# Tuning a nanobody against archaeal Rpo6

The starting design was a nanobody modelled with its CDR3 loop lying between a strand and a helix of its target, the Rpo6 subunit of archaeal DNA-directed RNA polymerase. Every structure and binding outcome here was computed, and none was measured.

Target sequence: MDFESREIAPQDSQVLIGPPTLTRFERARIIGSRSLQLSLGAPILVDSSKKFNDTISIAVEELNLKVLPISIRRILPNGLYQDIPIDWLK

Starting nanobody: EVQLVESGGGVVQPGRSLRLSCAASGFTFSGSEMHWVRQAPGKGLEWIGYIDDVGDTDYNPSLKSLVTISRDDSTNTLYLQMNSLRAEDTAIYYCAKIGIIIGGRLKPGAEPAWGKGTLVTVSS

In silico complex, binder last:
């Protein structure tokens, strides 16, 4: 399939592509990517006085507290895409 | 190689129901999130909903009461059941794979794709 990418950028934090929540795949990929970063020495972004057993648990807590400054890109087959800050996703 | 073929569209009267099908090939359907989108004449694309690889669904809130998405992994087929159809539901309906990028490149095999669509016309 051939397409050219174009961003859609809503004015009011409206999610236009996909559900208003993180999908299971999106959540898993964020947690996996962040867990790898933590295992390589990235600084922990949540209160370290809590006990955590592994980097996955830390990544889950960081995601649940919305302290990760990341966006996801959802891409439709016609090349339209939206970059969605995870703050917008419930 | 990835192919998605929508079918089941046609002319239907308002208030009726219609089930659309999407035959998938060229990728591992049972491990994929699948979506339905539509485009009404003169309008932009509207996301309808999705079904993940274990059968869990979520829908556009404006359409949630009118649509149901299901899948049959043994036949590599995606379905969209639409009920209480209205003239505003007239559109080309596409089954689709949506691409997702998080902090990197699109992985091989995660490319977005859709079929040619199937036209649904709701008219008396």
């Amino acid at each position: 399939m051939d397409f050219e990418s174009r961003e859609i950028a809503p004015q009011d934090s409206q999610v236009l592509i996909g559900p208003p929540t993180l999908t299971r795949f999106e959540r898993a990929r964020i947690i996996g990517s962040r867990s790898l970063q933590l295992s390589l020495g990235a600084p922990i972004l949540v209160d370290s006085s809590k006990k955590f057993n592994d980097t996955i648990s830390i990544a889950v807590e960081e995601l649940n507290l919305k302290v990760l400054p990341i966006s996801i890109r959802r891409i439709l087959p016609n090349g339209l895409y939206q970059d969605i800050p995870i703050d917008w996703l419930k | 190689e990835v192919q998605l073929v929508e079918s089941g569209g046609g002319v239907v009267q308002p208030g009726r129901s219609l089930r659309l099908s999407c035959a998938a090939s060229g990728f591992t359907f049972s491990g994929s999130e699948m979506h339905w989108v539509r485009q009404a004449p003169g309008k932009g694309l509207e996301w309808i909903g999705y079904i993940d690889d274990v059968g869990d669904t979520d829908y556009n809130p404006s359409l949630k009461s009118l649509v149901t998405i299901s899948r049959d992994d043994s036949t590599n087929t995606l379905y969209l059941q639409m009920n209480s159809l209205r003239a505003e539901d007239t559109a080309i309906y596409y089954c689709a794979k949506i691409g997702i990028i998080i902090g990197g490149r699109l992985k091989p095999g995660a490319e977005p794709a859709w079929g040619k669509g199937t036209l649904v016309t709701v008219s008396s």

Numbering runs sequentially along each chain rather than by an antibody scheme. In CDR3, Gly99 and Ile101 made backbone hydrogen bonds to the target's strand at Ile75 and Arg73, while Ile100 and Ile102 leaned on the helix. In CDR2, Asp52 and Asp53 formed salt bridges with target Arg24, and in CDR1, Glu33 hydrogen-bonded to target Thr23. The framework also took part, with Trp47 against target Gly18 and Pro19, and Leu45 and Trp114 along target residues Leu76 to Asn78.

Each candidate was made from the incumbent, the best design up to that point, and compared with it.

## 1. I98D and A113Y

The nanobody's Ile98 rested against target Ile17, Arg74, Ile75 and Leu76, while its Ala113 grazed target Pro77. With I98D and A113Y, predicted binding weakened, and the starting design stayed. No reliable pose emerged. Burying a carboxylate among greasy side chains is usually costly, though the tyrosine may also have contributed.

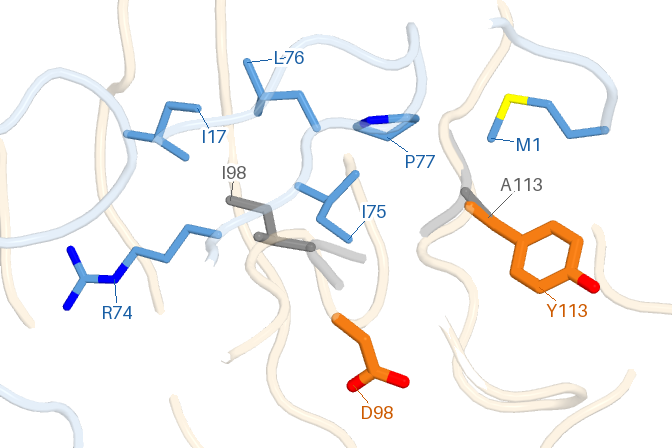
I98D and A113Y laid onto the earlier pose near target Ile17 and Arg74 to Pro77, with old side chains gray, new ones orange and target residues blue. Here and below, any dashes link polar atoms that lie close in one sampled model; the text goes by what most predictions agree on, which may be fewer bonds.

## 2. D53N and I98T

D53N neutralized an aspartate that paired with target Arg24 and touched Phe25, and I98T put a smaller, polar residue beside target Ile17 and Leu76. Binding was predicted to deteriorate, so both were dropped. The variant could not be placed with confidence. Lost charge pairing, lost hydrophobic surface or both could have been responsible.

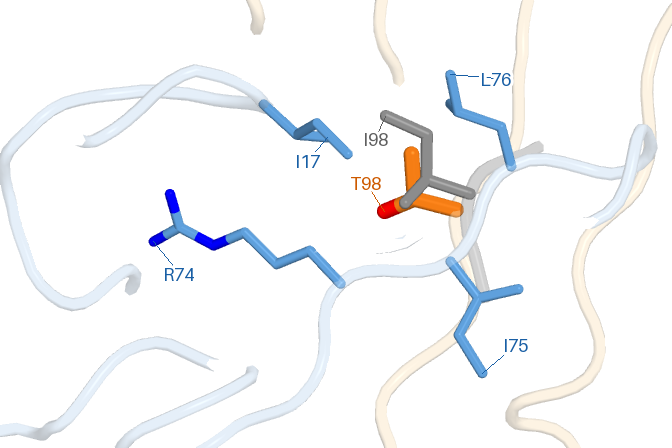
I98T beside target Ile17, Arg74, Ile75 and Leu76.

## 3. V54L and G103F

The nanobody's Val54 only brushed target Arg24, and its Gly103 had no lasting contact. With V54L and G103F, it was expected to bind more tightly, and this candidate became the incumbent.

Leu54 now lay against target Arg24, and Phe103 covered target Ser33, Gln37 and Ile70. Nanobody Arg105 gained a backbone hydrogen bond to target Arg29, while Ile101 lost touch with target Ile75. Both larger side chains plausibly buried more surface, but this comparison could not divide the credit.

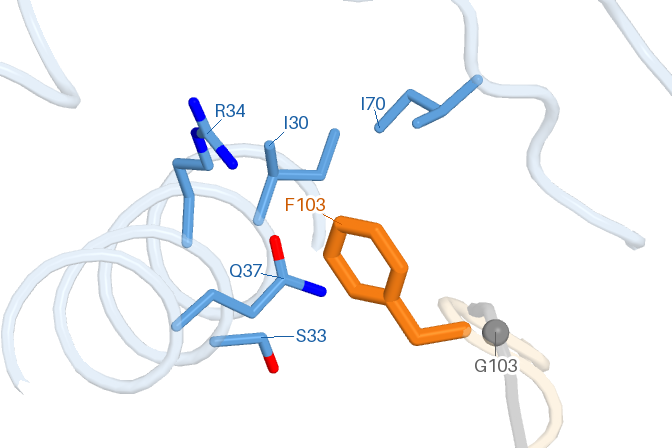
G103F among target Ile30, Ser33, Arg34, Gln37 and Ile70.

## 4. F103L

F103L replaced the ring lying on target Ser33, Gln37 and Ile70 with a branched aliphatic chain. Computed binding weakened sharply, and Phe103 stayed. There was no dependable pose to inspect, but hydrophobicity alone seemed insufficient here, perhaps because a flat ring fits where a branched chain does not.

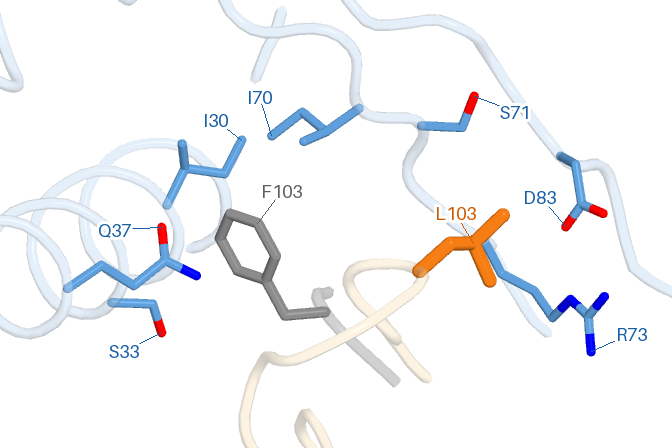
F103L with target Ile30, Ser33, Gln37 and Ile70 nearby.

## 5. F103G

F103G removed the same ring from target Ser33, Gln37 and Ile70 while keeping the nanobody's Leu54. Binding was predicted to deteriorate, and the incumbent held.

Glycine made no persistent contact. Nanobody Arg105 lost its bond to target Arg29, and Ile101 regained target Ile75. This reversal isolated a contribution from Phe103, although the contacts did not explain why glycine cost less than leucine.

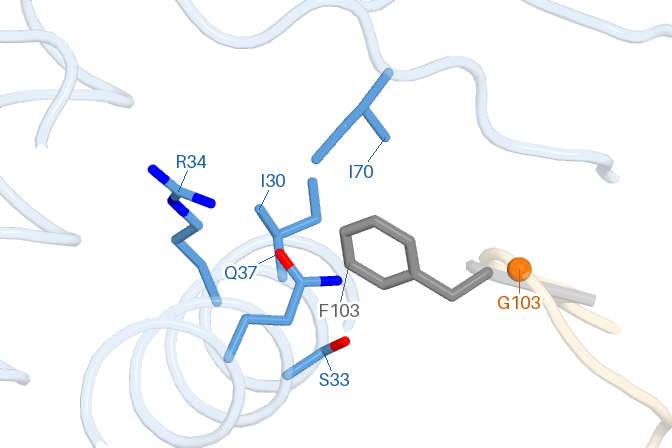
F103G opposite target Ile30, Ser33, Arg34, Gln37 and Ile70.

## 6. I98F and I101Q

In the incumbent, Ile98 touched target Ile17, Arg74 and Leu76, and Ile101 met target Arg73 through packing and a backbone bond. The nanobody with I98F and I101Q was expected to bind less tightly and was set aside. Its pose was uncertain. The ring may have crowded its neighbours, or glutamine may have suited the strand pairing less well.

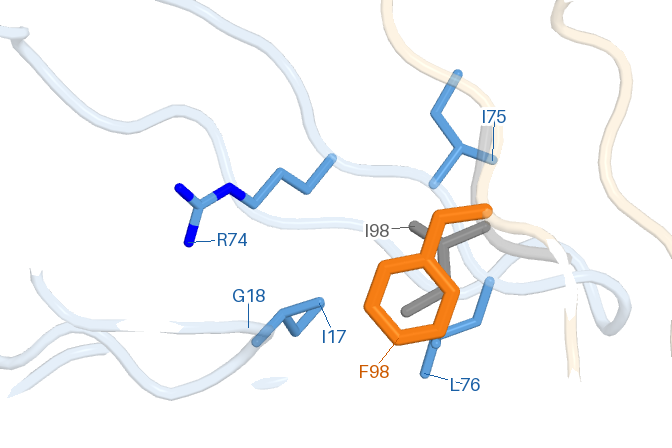
I98F near target Ile17, Gly18, Arg74, Ile75 and Leu76.

## 7. D58F and K107A

The nanobody's Asp58 sat on target Pro19, and its Lys107 scarcely reached target Arg29. D58F and K107A left predicted binding about unchanged, and neither was carried forward.

Phe58 spanned target Pro19 and Pro20, and Ala107 settled against target Arg29, but nanobody Ile100 and Arg105 lost their backbone bonds to that arginine. The added packing and lost bonds may have cancelled out.

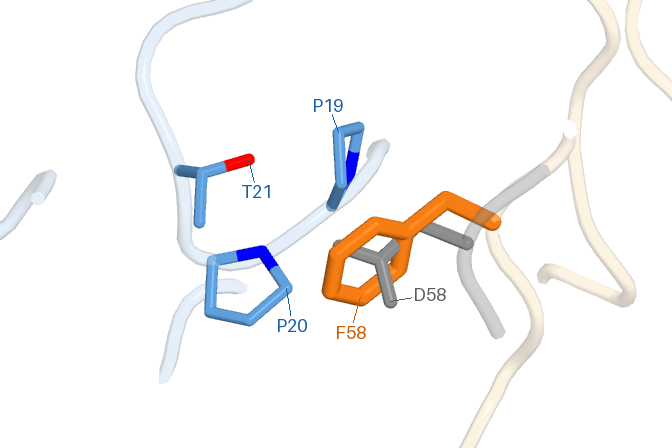
D58F alongside target Pro19, Pro20 and Thr21.

## 8. I101Y and F103R

I101Y enlarged the residue paired with target Arg73, and F103R put a charge where the ring had met target Ser33, Gln37 and Ile70. Binding was predicted to deteriorate severely, and both were discarded. No trustworthy pose resulted. Arginine probably made a poor substitute for the ring, but the tyrosine's effect could not be separated.

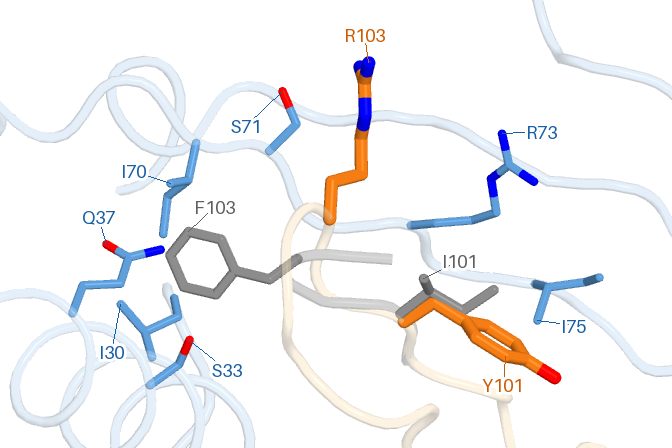
F103R and I101Y with target Ser33, Gln37, Ile70, Arg73 and Ile75.

## 9. L54W and I102R

The nanobody's Leu54 touched target Arg24, and its Ile102 nestled among target Glu26, Arg29, Ile30 and Ile72. With L54W and I102R, it was expected to bind far less tightly than the incumbent, which stayed. Its placement was unresolved. Despite the nearby glutamate, arginine may have been too long and polar for a site lined by isoleucines, and tryptophan's bulk could also have hurt.

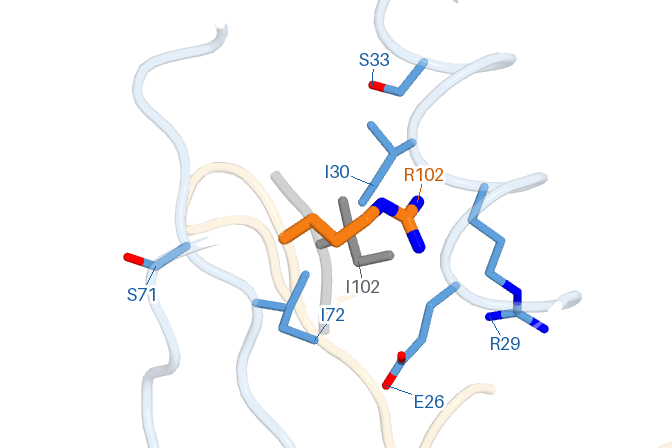
I102R amid target Glu26, Arg29, Ile30 and Ile72.

## 10. I101V and F103Y

I101V trimmed the residue against target Arg73, and F103Y added a hydroxyl to the ring on target Ser33, Gln37 and Ile70. Predicted binding improved, and both mutations entered the incumbent.

Val101 and Tyr103 kept their predecessors' partners, so the contacts did not explain the gain. Valine preserves the beta branching that favors strands, and tyrosine offers a polar edge to a partly polar patch, so either could have helped.

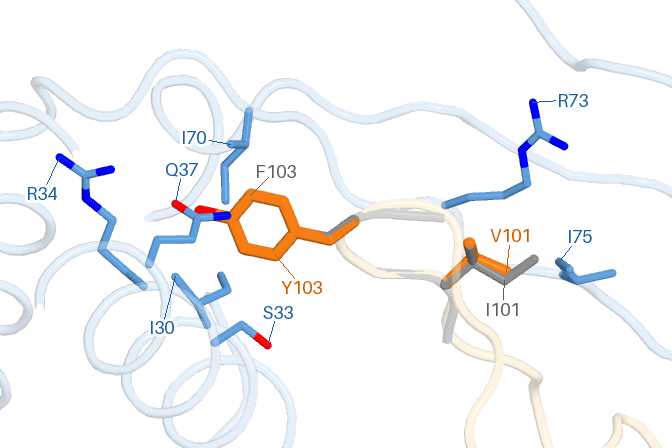
F103Y and I101V beside target Ser33, Gln37, Ile70, Arg73 and Ile75.

## 11. I102L and Y103R

I102L shifted the branch point of the side chain touching target Glu26, Arg29, Ile30 and Ile72, while Y103R removed the ring from target Ser33, Gln37 and Ile70. Binding was predicted to fall steeply, and neither was kept. No convincing pose was found. Arginine at 103 had again accompanied a large loss, though again alongside another mutation.

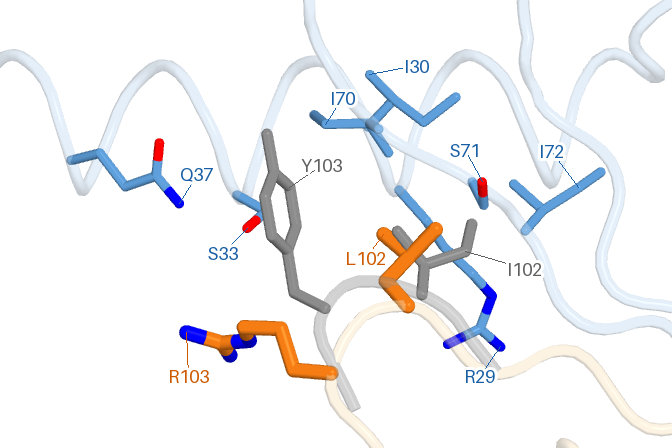
I102L and Y103R near target Arg29, Ile30, Ser33, Gln37, Ile70 and Ile72.

## 12. K107Q

The nanobody's Lys107 made only glancing contact with target Arg29. With K107Q, it was expected to bind far more tightly, and this candidate took over as incumbent.

Gln107 lay against target Phe25 and Arg29 and hydrogen-bonded to the arginine, as did the backbone of nanobody Pro108. Target Phe25 also gained packing from Ile100 and a bond between its backbone and the nanobody's Glu33. In exchange, the nanobody lost the Asp52 salt bridge, the Asp53 contact with target Phe25 and the Ile100 backbone bond to target Arg29. Replacing a positive charge with a hydrogen-bond acceptor probably let the loop settle around the arginine.

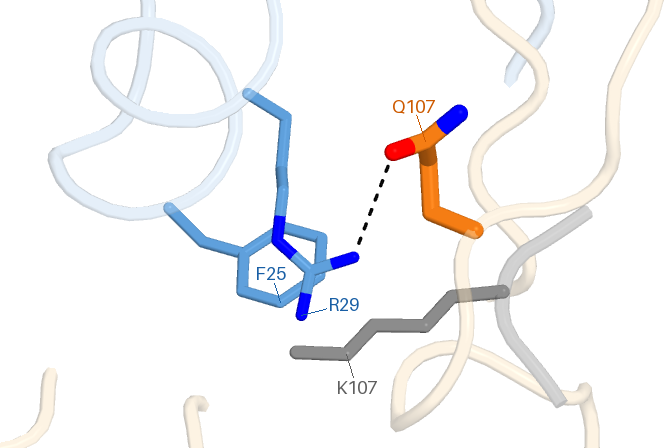
K107Q next to target Phe25 and Arg29.

## 13. Q107Y and P108W

The nanobody's Gln107 and Pro108 both hydrogen-bonded to target Arg29, with the glutamine also touching target Phe25. Under Q107Y and P108W, computed binding weakened greatly, and the incumbent remained.

Tyr107 found no stable partner. Trp108 rested on target Phe25 and Arg29, nanobody Ala110 lost target Phe25, and Ile98 picked up target Ile75. Aromatic packing apparently could not replace the hydrogen bonds.

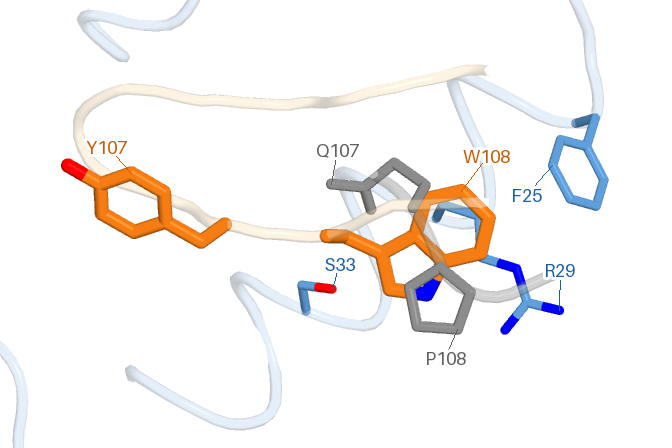
P108W and Q107Y by target Phe25, Arg29 and Ser33, with the old binder laid onto the new pose.

## 14. Y50K and D58R

In CDR2, Tyr50 touched target Pro19 and Thr23, and Asp58 shared that proline. For the variant with Y50K and D58R, binding was predicted to deteriorate badly, and it was dropped. Its pose was unreliable. Aromatic rings pack well against proline, so losing the tyrosine may have mattered, as may adding positive charge near target Arg24.

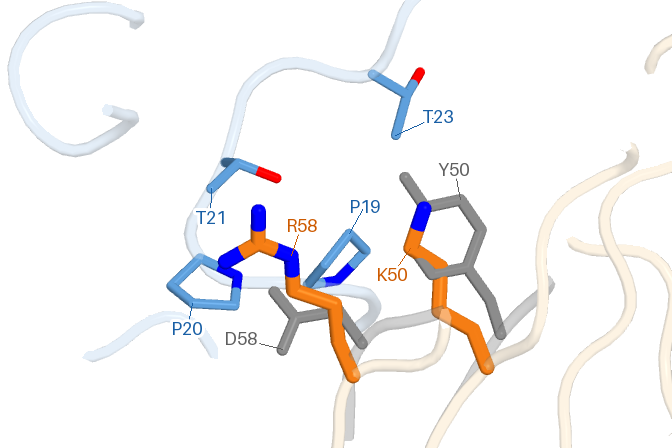
D58R and Y50K along target Pro19, Pro20, Thr21 and Thr23.

## 15. A96Y

The nanobody's small Ala96 sat against target Pro77. With A96Y, it was expected to bind much less tightly, so alanine stayed.

Tyr96 reached target Leu76 and Pro77, and nanobody Tyr103 and Gln107 gained hydrogen bonds to target Gln37 and Ser33, respectively. However, Ile98 lost target Leu76, and target Phe25 lost both its packing with Gln107 and its backbone bond with Glu33. The bulky ring probably nudged the wider interface out of position.

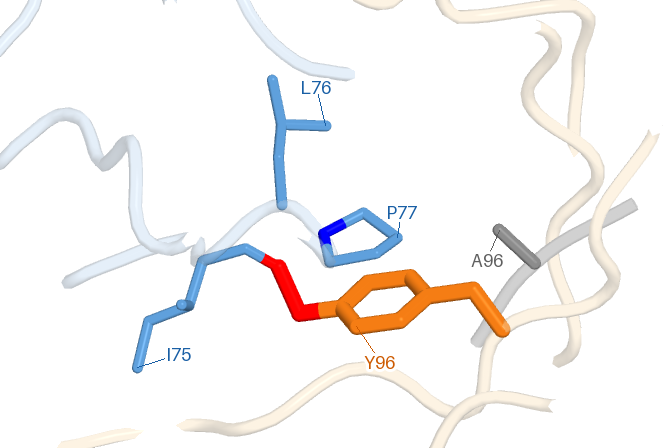
A96Y facing target Ile75, Leu76 and Pro77.

## 16. G99F and Y103H

The nanobody's Gly99 paired backbones with target Ile75, and its Tyr103 covered target Ser33, Gln37 and Ile70. G99F and Y103H weakened predicted binding drastically and were not retained. The complex could not be modelled with confidence. A large side chain at 99 may have obstructed strand pairing, and histidine may have been too small or polar at 103.

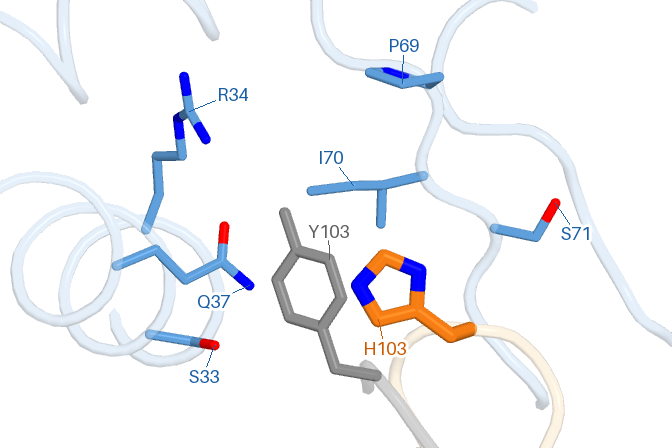
Y103H near target Ser33, Arg34, Gln37 and Ile70.

## 17. I98V

I98V shortened the side chain touching target Ile17, Arg74 and Leu76. Binding was predicted to persist roughly unchanged, and the incumbent kept isoleucine. Val98 retained only target Arg74, suggesting that a beta-branched hydrophobic residue mattered more here than isoleucine's full reach.

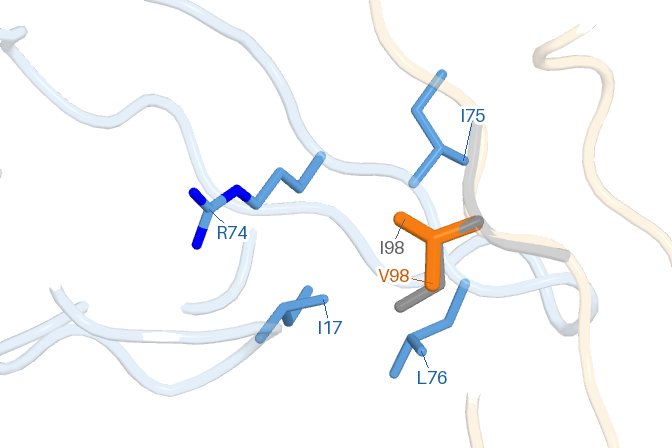
I98V with target Ile17, Arg74, Ile75 and Leu76.

## The final design and what Rpo6 wants

The best design overall was candidate 12, carrying V54L, I101V, G103Y and K107Q relative to the start. Its predicted binding was far better than the starting design's, and its interface was modelled with confidence.

Final nanobody: EVQLVESGGGVVQPGRSLRLSCAASGFTFSGSEMHWVRQAPGKGLEWIGYIDDLGDTDYNPSLKSLVTISRDDSTNTLYLQMNSLRAEDTAIYYCAKIGIVIYGRLQPGAEPAWGKGTLVTVSS

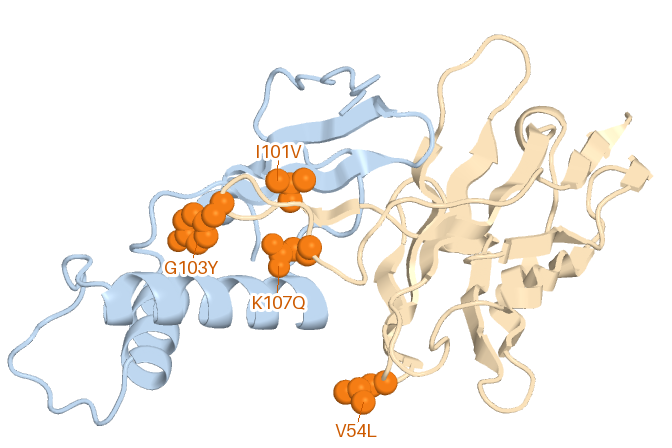
The whole final complex, with the target pale blue, the binder pale orange and side chains that differ from the start as orange spheres.

The predictions favor a CDR3 that pairs with the target's strand at Arg73 and Ile75, using glycine at 99 and valine or isoleucine at 101. They favor isoleucine or valine at 98, isoleucine at 102 against the helix, and phenylalanine or tyrosine at 103 over target Ser33, Gln37 and Ile70. The clearest single gain came from glutamine at 107, a neutral hydrogen-bonding partner for target Arg29.

Around that core, the favored binder keeps Glu33 on target Thr23, Asp53 and Leu54 on target Arg24, Trp47 and Tyr50 on target Pro19, and Leu45, a small Ala96 and Trp114 around target Leu76 to Asn78.

The predictions argue directly against leucine or glycine at binder position 103 and tyrosine at 96. Less certainly, because the mutations came in pairs, they disfavor polar or aromatic residues at 98, positive charge at 50, 58, 102 and 103, and large rings at 99, 107 and 108.